The target was a transposase from Chloroflexota, or possibly one domain of it.

Target sequence: MQTVADYWVEQGIEQGIEQGIEQGIEQGIAQGLQETVLDILSVRFDDVPLEIEEAVVAVDDVDRLRYLRRQAVLAVELDEFASLLMKE

Starting antibody Fv, numbered sequentially along each chain: VH: EVQLVESGGGVVQPGGSLRLSCVASGFTFSNYSMNWVRQAPGKGLEWVAFVKYNIDIKYYAESVRGRFTISRDDSKNTVFLQMDSLRPEDTAIYYCAKDSRPGGELRPRNYFDHWGQGTLVTVSS VL: QSALTQPASVSGSPGQSITISCTGTSSFDIGRRGISWYRQHPGEAPKAIIFDDNKRPSGISNRFSGSKFGNTASLTISGLQAEDEADYYCAAPVSRHTALFGGGTKVTVL

In silico complex, binder last:
């Protein structure tokens, strides 16, 4: 038989799991975009300096990463991409 | 449980070619990048080549660039090293080494967590 | 001519502690790179004993510890034993794809 206190504890656990799943999905999307950006740069420009790799991995905003993914395709040179990466 | 077994070593003349194979088991091969590392007799370890999981991205040490080609066949859990234009300084034990980084890990924290026992390549007249 | 410099040899007596250094250059700073260490007994393949500066793979004795200050990483072997006599290599990632090894250090147990 469930008490009122048991009910509130179970609600807190459910909310925590739900928030954890949502954060995990967002984090996974960001990590996938980060790898995609770096892979595009590696295919197009060969070696990507560690500083650029670290800067891409430090971006956790999904919309920013979608922008950078497009710029990884469009940039003529790695330096052009690096300038866009370092802005903002 | 992770096992890496190299083969294809042997004696070859300068200018010759060899193809090394490394068969992997005990892990999901397609999720991990793979490497070749060599060690000349009495010398230290030298990283030679890298092939990324999932995509055809490859890197080579300057000493072998243009002469060696790394490749992988995920359906056979196998990584290869095609060695052309061999020189006496390529004489070494060649180790297959697994990158510790699973798919999706992007920080530069990789290390070689598993190694094969190596295959000897001798380039000699 | 590795970008990672190790001493050629280090010796110690059984039960003592020894430390092996691994130093980058001005153009190859290891402060932001995860350093790994490998032990190689004669005639055997290398085996990872430390990764990410100070972490031990499963099955590696806690007698092995790693640290890093600035541009120098260190491997410490405490309670030195005869089986610790081997060659030891540090390694650093150059990028997320490539790596460099130090020149190696021969450890002798006296």

Nothing was tested in the lab, so every structure and every effect on binding is a model's prediction.

The first mutant was heavy-chain L106R, in CDR-H3, where the leucine rested against the target's Q34, E35 and V57. It was expected to be a weaker binder than the parent. The model could not place it reliably, perhaps because this spot needed a compact, nonpolar side chain despite the glutamate nearby.

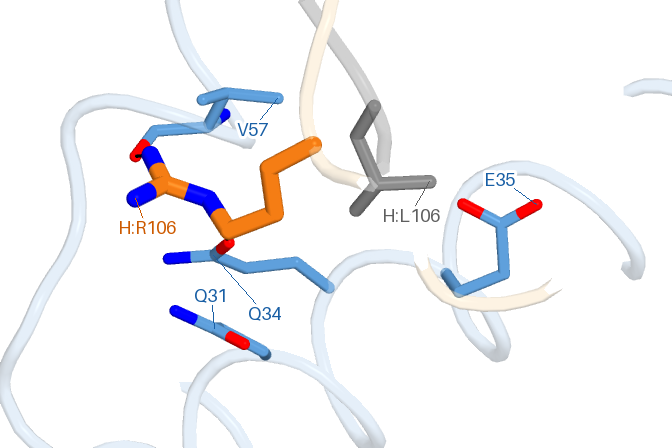
Heavy-chain L106R near Q34, E35 and V57, with the old side chain in gray, the new one in orange and target residues in blue. Dashes in these pictures mark polar contacts in a single prediction; the text follows the consensus of the predictions, so the two can differ.

Heavy-chain Y59W changed a CDR-H2 tyrosine that lay against the target's D46 and D47 and hydrogen-bonded to the D46 backbone. The substitution was predicted to be harmless, though no improvement, and was not kept. Tryptophan touched both aspartates without the hydrogen bond, suggesting that an aromatic ring was enough.

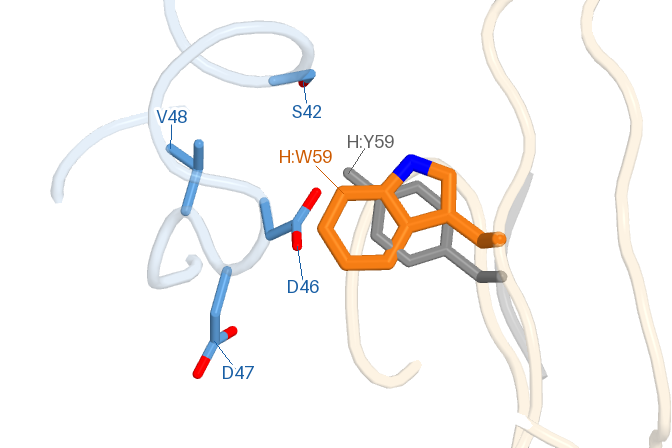
Heavy-chain Y59W beside target D46 and D47.

Light-chain R96K altered a busy CDR-L3 residue. The arginine touched the target's L38 and E53, hydrogen-bonded to both, and formed salt bridges with D39 and E53. This mutant came out behind in the prediction. Its binding mode was uncertain, so positive charge alone apparently could not stand in for arginine.

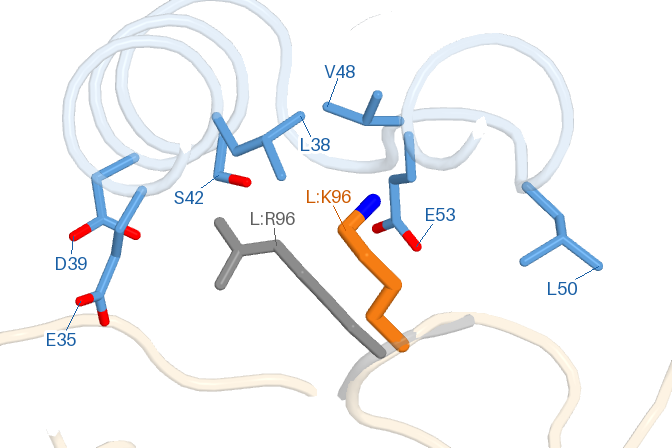
Light-chain R96K overlaid on the parent's pose, near target L38, D39 and E53.

In CDR-H2, heavy-chain K52H replaced a lysine that formed salt bridges with the target's E35 and D39. It was expected to be a far stronger binder and became the parent. Histidine only grazed D39, but CDR-H3 gained contacts: the backbone of heavy-chain G104 hydrogen-bonded to target E35, and heavy-chain R109 paired with target E53 and E54. Meanwhile, light-chain R96 lost its polar bonds to E53, and heavy-chain I57 left D39. The shorter side chain may have let the interface settle into a better arrangement.

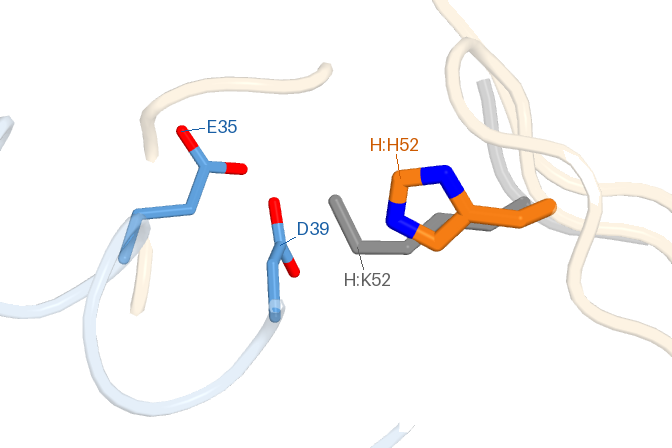
Heavy-chain K52H with target E35 and D39.

Heavy-chain R109I swapped the arginine now bridging target E53 and E54 for a branched hydrophobic residue. It was predicted to destabilize the complex severely. No dependable pose emerged, plausibly because isoleucine offered the glutamates neither charge nor hydrogen bonds.

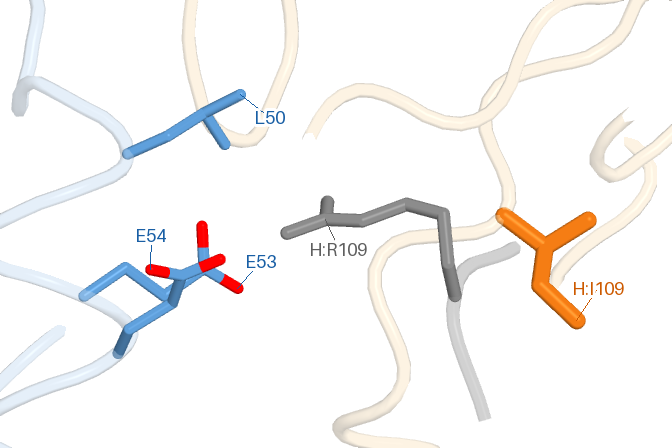
Heavy-chain R109I near target L50, E53 and E54.

Heavy-chain I57F enlarged a CDR-H2 residue that leaned on target V43. The prediction put it about level with the parent, which stayed. The ring met target S42 and D46 instead, and light-chain S95 stopped packing against target D47. One set of contacts seemed to have been traded for another of similar value.

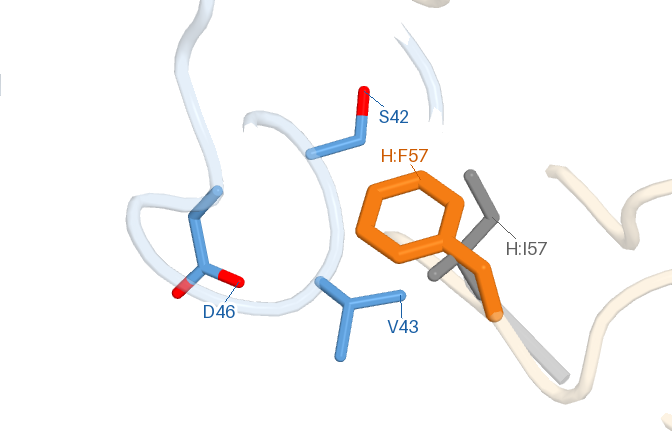
Heavy-chain I57F among target S42, V43 and D46.

Next came heavy-chain G103P, at a CDR-H3 glycine that only brushed target E35. This mutant came out far behind in the prediction. Proline found no lasting contact, and both the heavy-chain G104 hydrogen bond and the heavy-chain R109 salt bridges disappeared. Its rigid ring probably prevented a loop shape that glycine allowed.

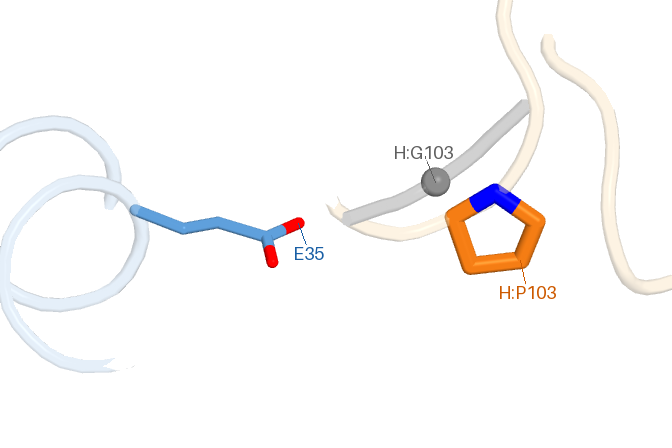
Heavy-chain G103P next to target E35.

Heavy-chain L106R was then tried on the parent carrying H52, where the leucine still sat against target Q34, E35 and V57. It was predicted to be very harmful. Again the model was unsure how the proteins met, which supported the idea that this site favored nonpolar packing over added charge.

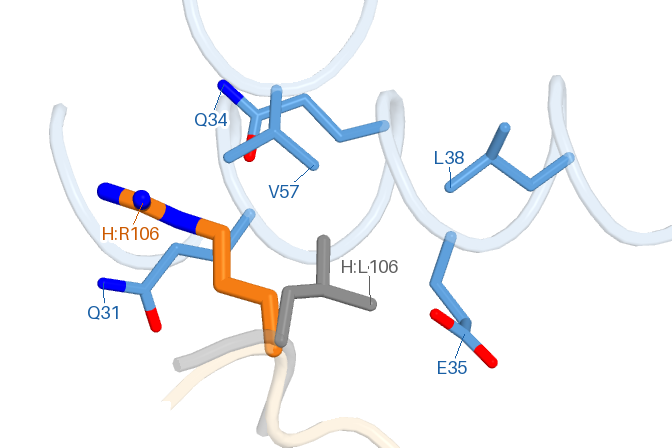
Heavy-chain L106R with target Q34, E35, L38 and V57.

Light-chain R96M removed the charge from a residue that, in this parent, formed a salt bridge with target D39 and hydrogen bonds with S42 and the backbones of L38 and V48. It also lay against L38, V48 and E53. The substitution was predicted to stabilize the complex and was carried forward. Methionine kept that packing and the backbone bond to V48, and its backbone gained a hydrogen bond to D47. Heavy-chain I55 also reached target V43, and light-chain H97 hydrogen-bonded to target D47. Given the earlier lysine result, a flexible, uncharged side chain seemed better suited to the hydrophobic L38 and V48.

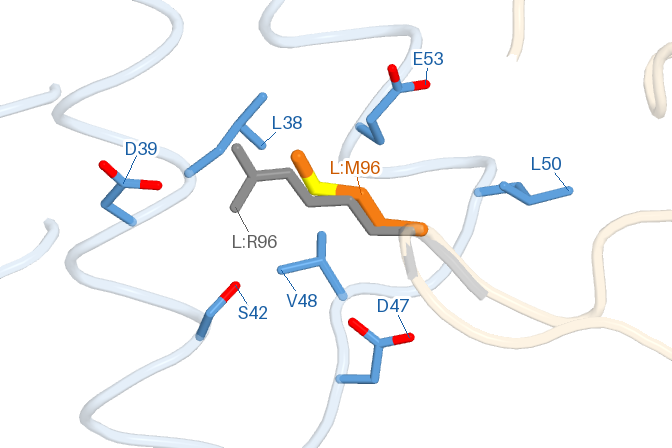
Light-chain R96M amid target L38, D39, D47, V48 and E53.

One position earlier, light-chain S95K replaced a serine that touched and hydrogen-bonded to target D47. The mutant was expected to be a much weaker binder. It had no trustworthy pose to explain why, although losing a short-range hydrogen bond may have contributed.

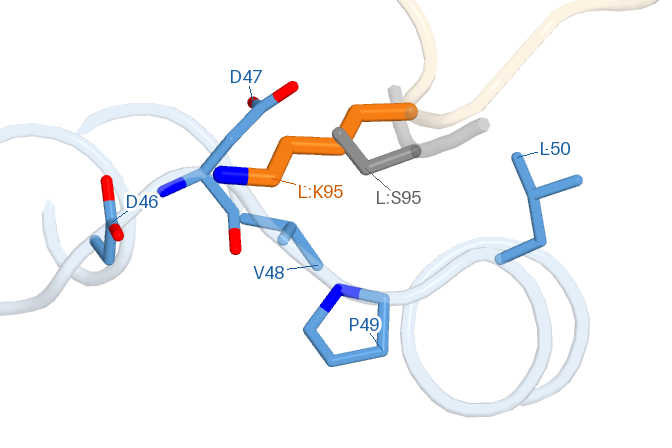
Light-chain S95K superimposed on the parent's pose, by target D47, V48 and P49.

In CDR-L1, light-chain R33F changed an arginine that rested on target L50. The prediction placed it well behind the parent. Phenylalanine might seem a natural partner for leucine, yet the model could not settle on a complex. Arginine may have offered both a flexible stalk for packing and a charge suited to the acidic surroundings.

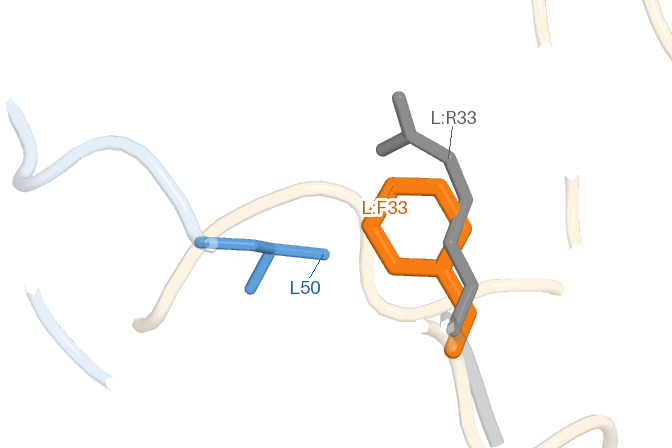
Light-chain R33F laid onto the parent's pose, beside target L50.

Heavy-chain R109E reversed the charge of the residue paired with target E53 and E54. It was predicted to be strongly destabilizing. The pose became uncertain, as would be expected if a carboxylate were repelled by the two glutamates.

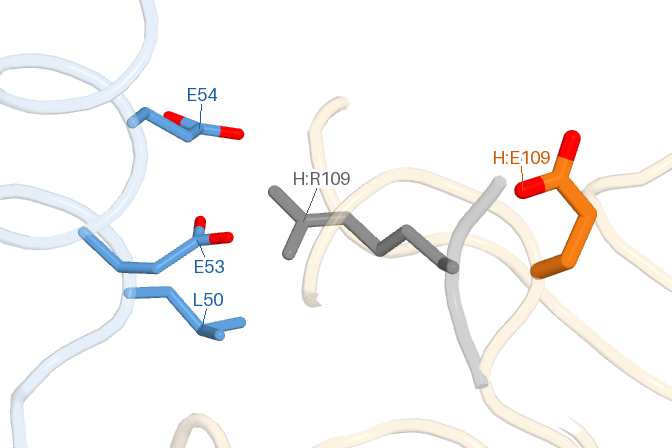
Heavy-chain R109E overlaid on the parent's pose, near target E53 and E54.

Heavy-chain R109N put a short, neutral amide in place of the same salt-bridging arginine. This mutant, too, was expected to be a far weaker binder. Asparagine made no consistent contact, and although heavy-chain Y59 picked up target D46, light-chain M96 and H97 lost contacts with target D47. With hydrophobic, acidic and neutral polar replacements all predicted to hurt, the position appeared to need positive charge and reach.

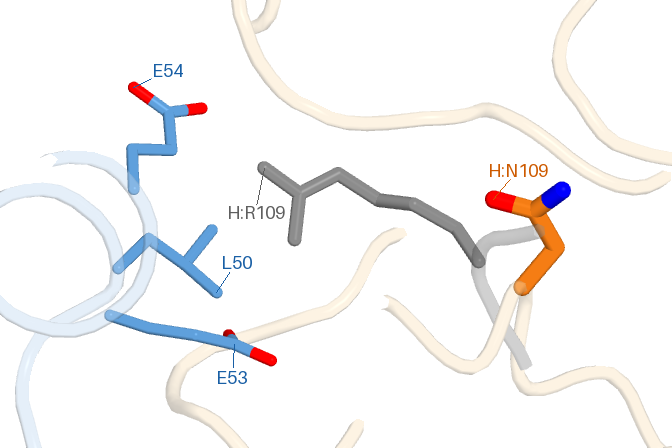
Heavy-chain R109N with target L50, E53 and E54.

Light-chain H97Y changed a CDR-L3 histidine that sat against target D47 and hydrogen-bonded to it through both side chain and backbone. It was predicted to do substantial harm. Tyrosine merely skimmed target D39, S42 and D47, while the backbones of light-chain M96 and T98 lost their hydrogen bonds to D47. The larger ring probably disturbed the whole loop's hold on that aspartate.

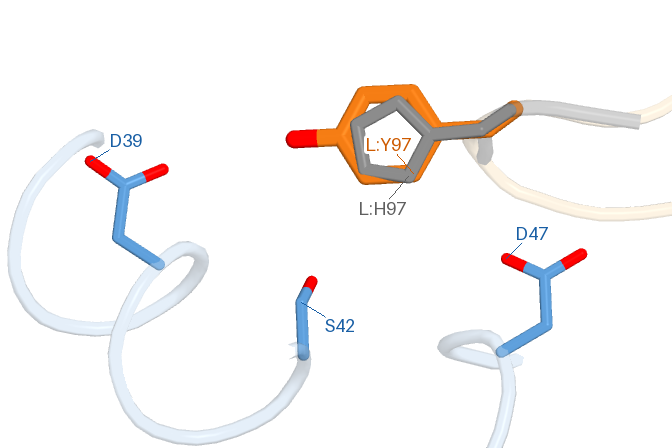
Light-chain H97Y near target D39, S42 and D47.

The next mutant, E105I/S95K, changed both chains. Heavy-chain E105 in CDR-H3 had no regular partner on the target, while light-chain S95 touched and hydrogen-bonded to target D47. The pair came out ahead in the prediction and became the parent. I105 also stayed out of steady contact, K95 lay along target D47, V48 and P49, and light-chain M96 lost its backbone bond to D47.

S95K alone had been predicted to be very harmful on the same parent, so its effect depended on heavy-chain position 105. Removing a negative charge near an acidic target may have helped, but the contacts did not explain the rescue, and E105I was never tried alone.

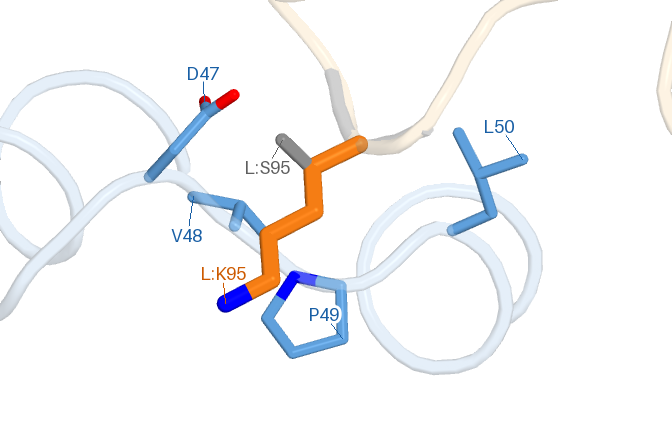
Light-chain S95K from the double mutant, with target D47, V48 and P49.

Heavy-chain H52K put the original lysine back where histidine lightly touched target D39. It was predicted to destabilize the complex. The salt bridges to E35 and D39 returned, and heavy-chain Y53 and I57 gained packing, but heavy-chain L106 lost touch with target L38. Lysine's salt bridges may have come at the cost of a better fit for CDR-H3.

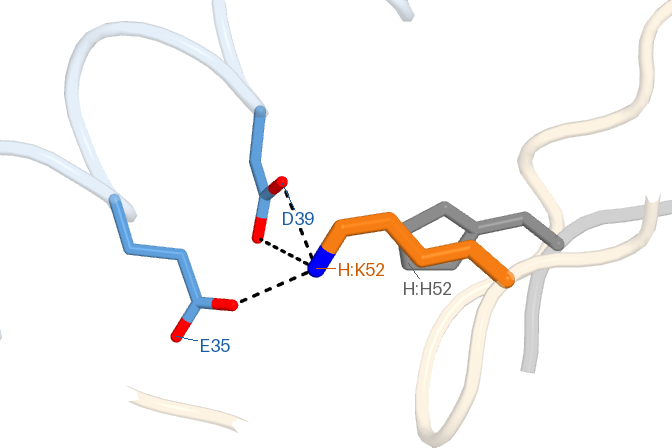
Heavy-chain H52K beside target E35 and D39.

G103P/R33F combined substitutions at heavy-chain G103, which brushed target E35, and light-chain R33, which rested on target L50. The mutant was expected to be a much weaker binder. The model found no convincing arrangement. Each substitution had been predicted to be very harmful alone, and neither appeared to compensate for the other.

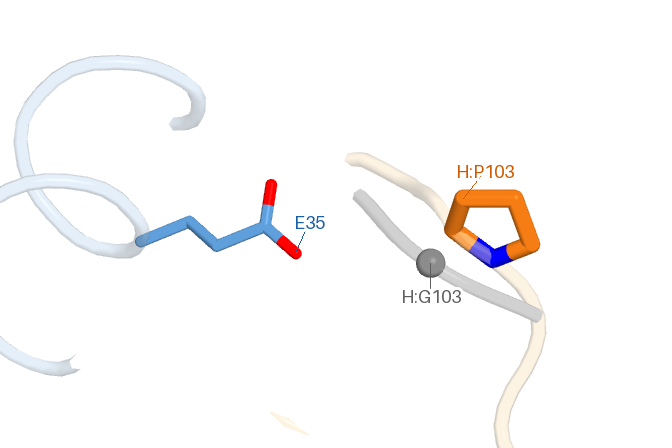
Heavy-chain G103P from the double mutant, laid onto the parent's pose near target E35.

The best design overall carried heavy-chain K52H/E105I and light-chain S95K/R96M. It was expected to be a far stronger binder than the starting antibody, and its interface was modelled with confidence.

Final sequence: VH: EVQLVESGGGVVQPGGSLRLSCVASGFTFSNYSMNWVRQAPGKGLEWVAFVHYNIDIKYYAESVRGRFTISRDDSKNTVFLQMDSLRPEDTAIYYCAKDSRPGGILRPRNYFDHWGQGTLVTVSS VL: QSALTQPASVSGSPGQSITISCTGTSSFDIGRRGISWYRQHPGEAPKAIIFDDNKRPSGISNRFSGSKFGNTASLTISGLQAEDEADYYCAAPVKMHTALFGGGTKVTVL

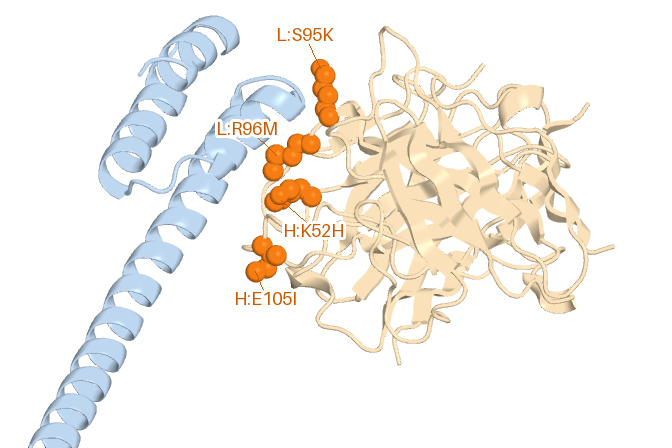
The whole final complex, with the target in pale blue, the antibody in pale orange and the changed side chains as orange spheres.

For this target, the predictions favored positive charge in specific places. The target's E53 and E54 called for arginine at heavy-chain 109, joined in the final model by heavy-chain R107 and light-chain R32. Nonpolar side chains suited the surface around target L38, V48 and V57, with leucine at heavy-chain 106 and methionine at light-chain 96. Target D47 was held by hydrogen bonds from light-chain H97 and T98, and target L50 by packing from light-chain R33 and P93.

Near target E35 and D39, the predictions preferred histidine at heavy-chain 52 and a flexible glycine at heavy-chain 103, with heavy-chain Y53 and G104 supplying hydrogen bonds to E35. Heavy-chain 57 and 59 tolerated larger aromatic rings without gain. Lysine at light-chain 95 was favored only alongside isoleucine at heavy-chain 105.

The predictions argued against replacing heavy-chain R109, stiffening CDR-H3 with proline at 103, or putting phenylalanine at light-chain 33 or tyrosine at light-chain 97. They also disfavored arginine at heavy-chain 106 and lysine at heavy-chain 52 or light-chain 96, so an acidic neighbor on the target was not, by itself, a reason to choose a positive side chain.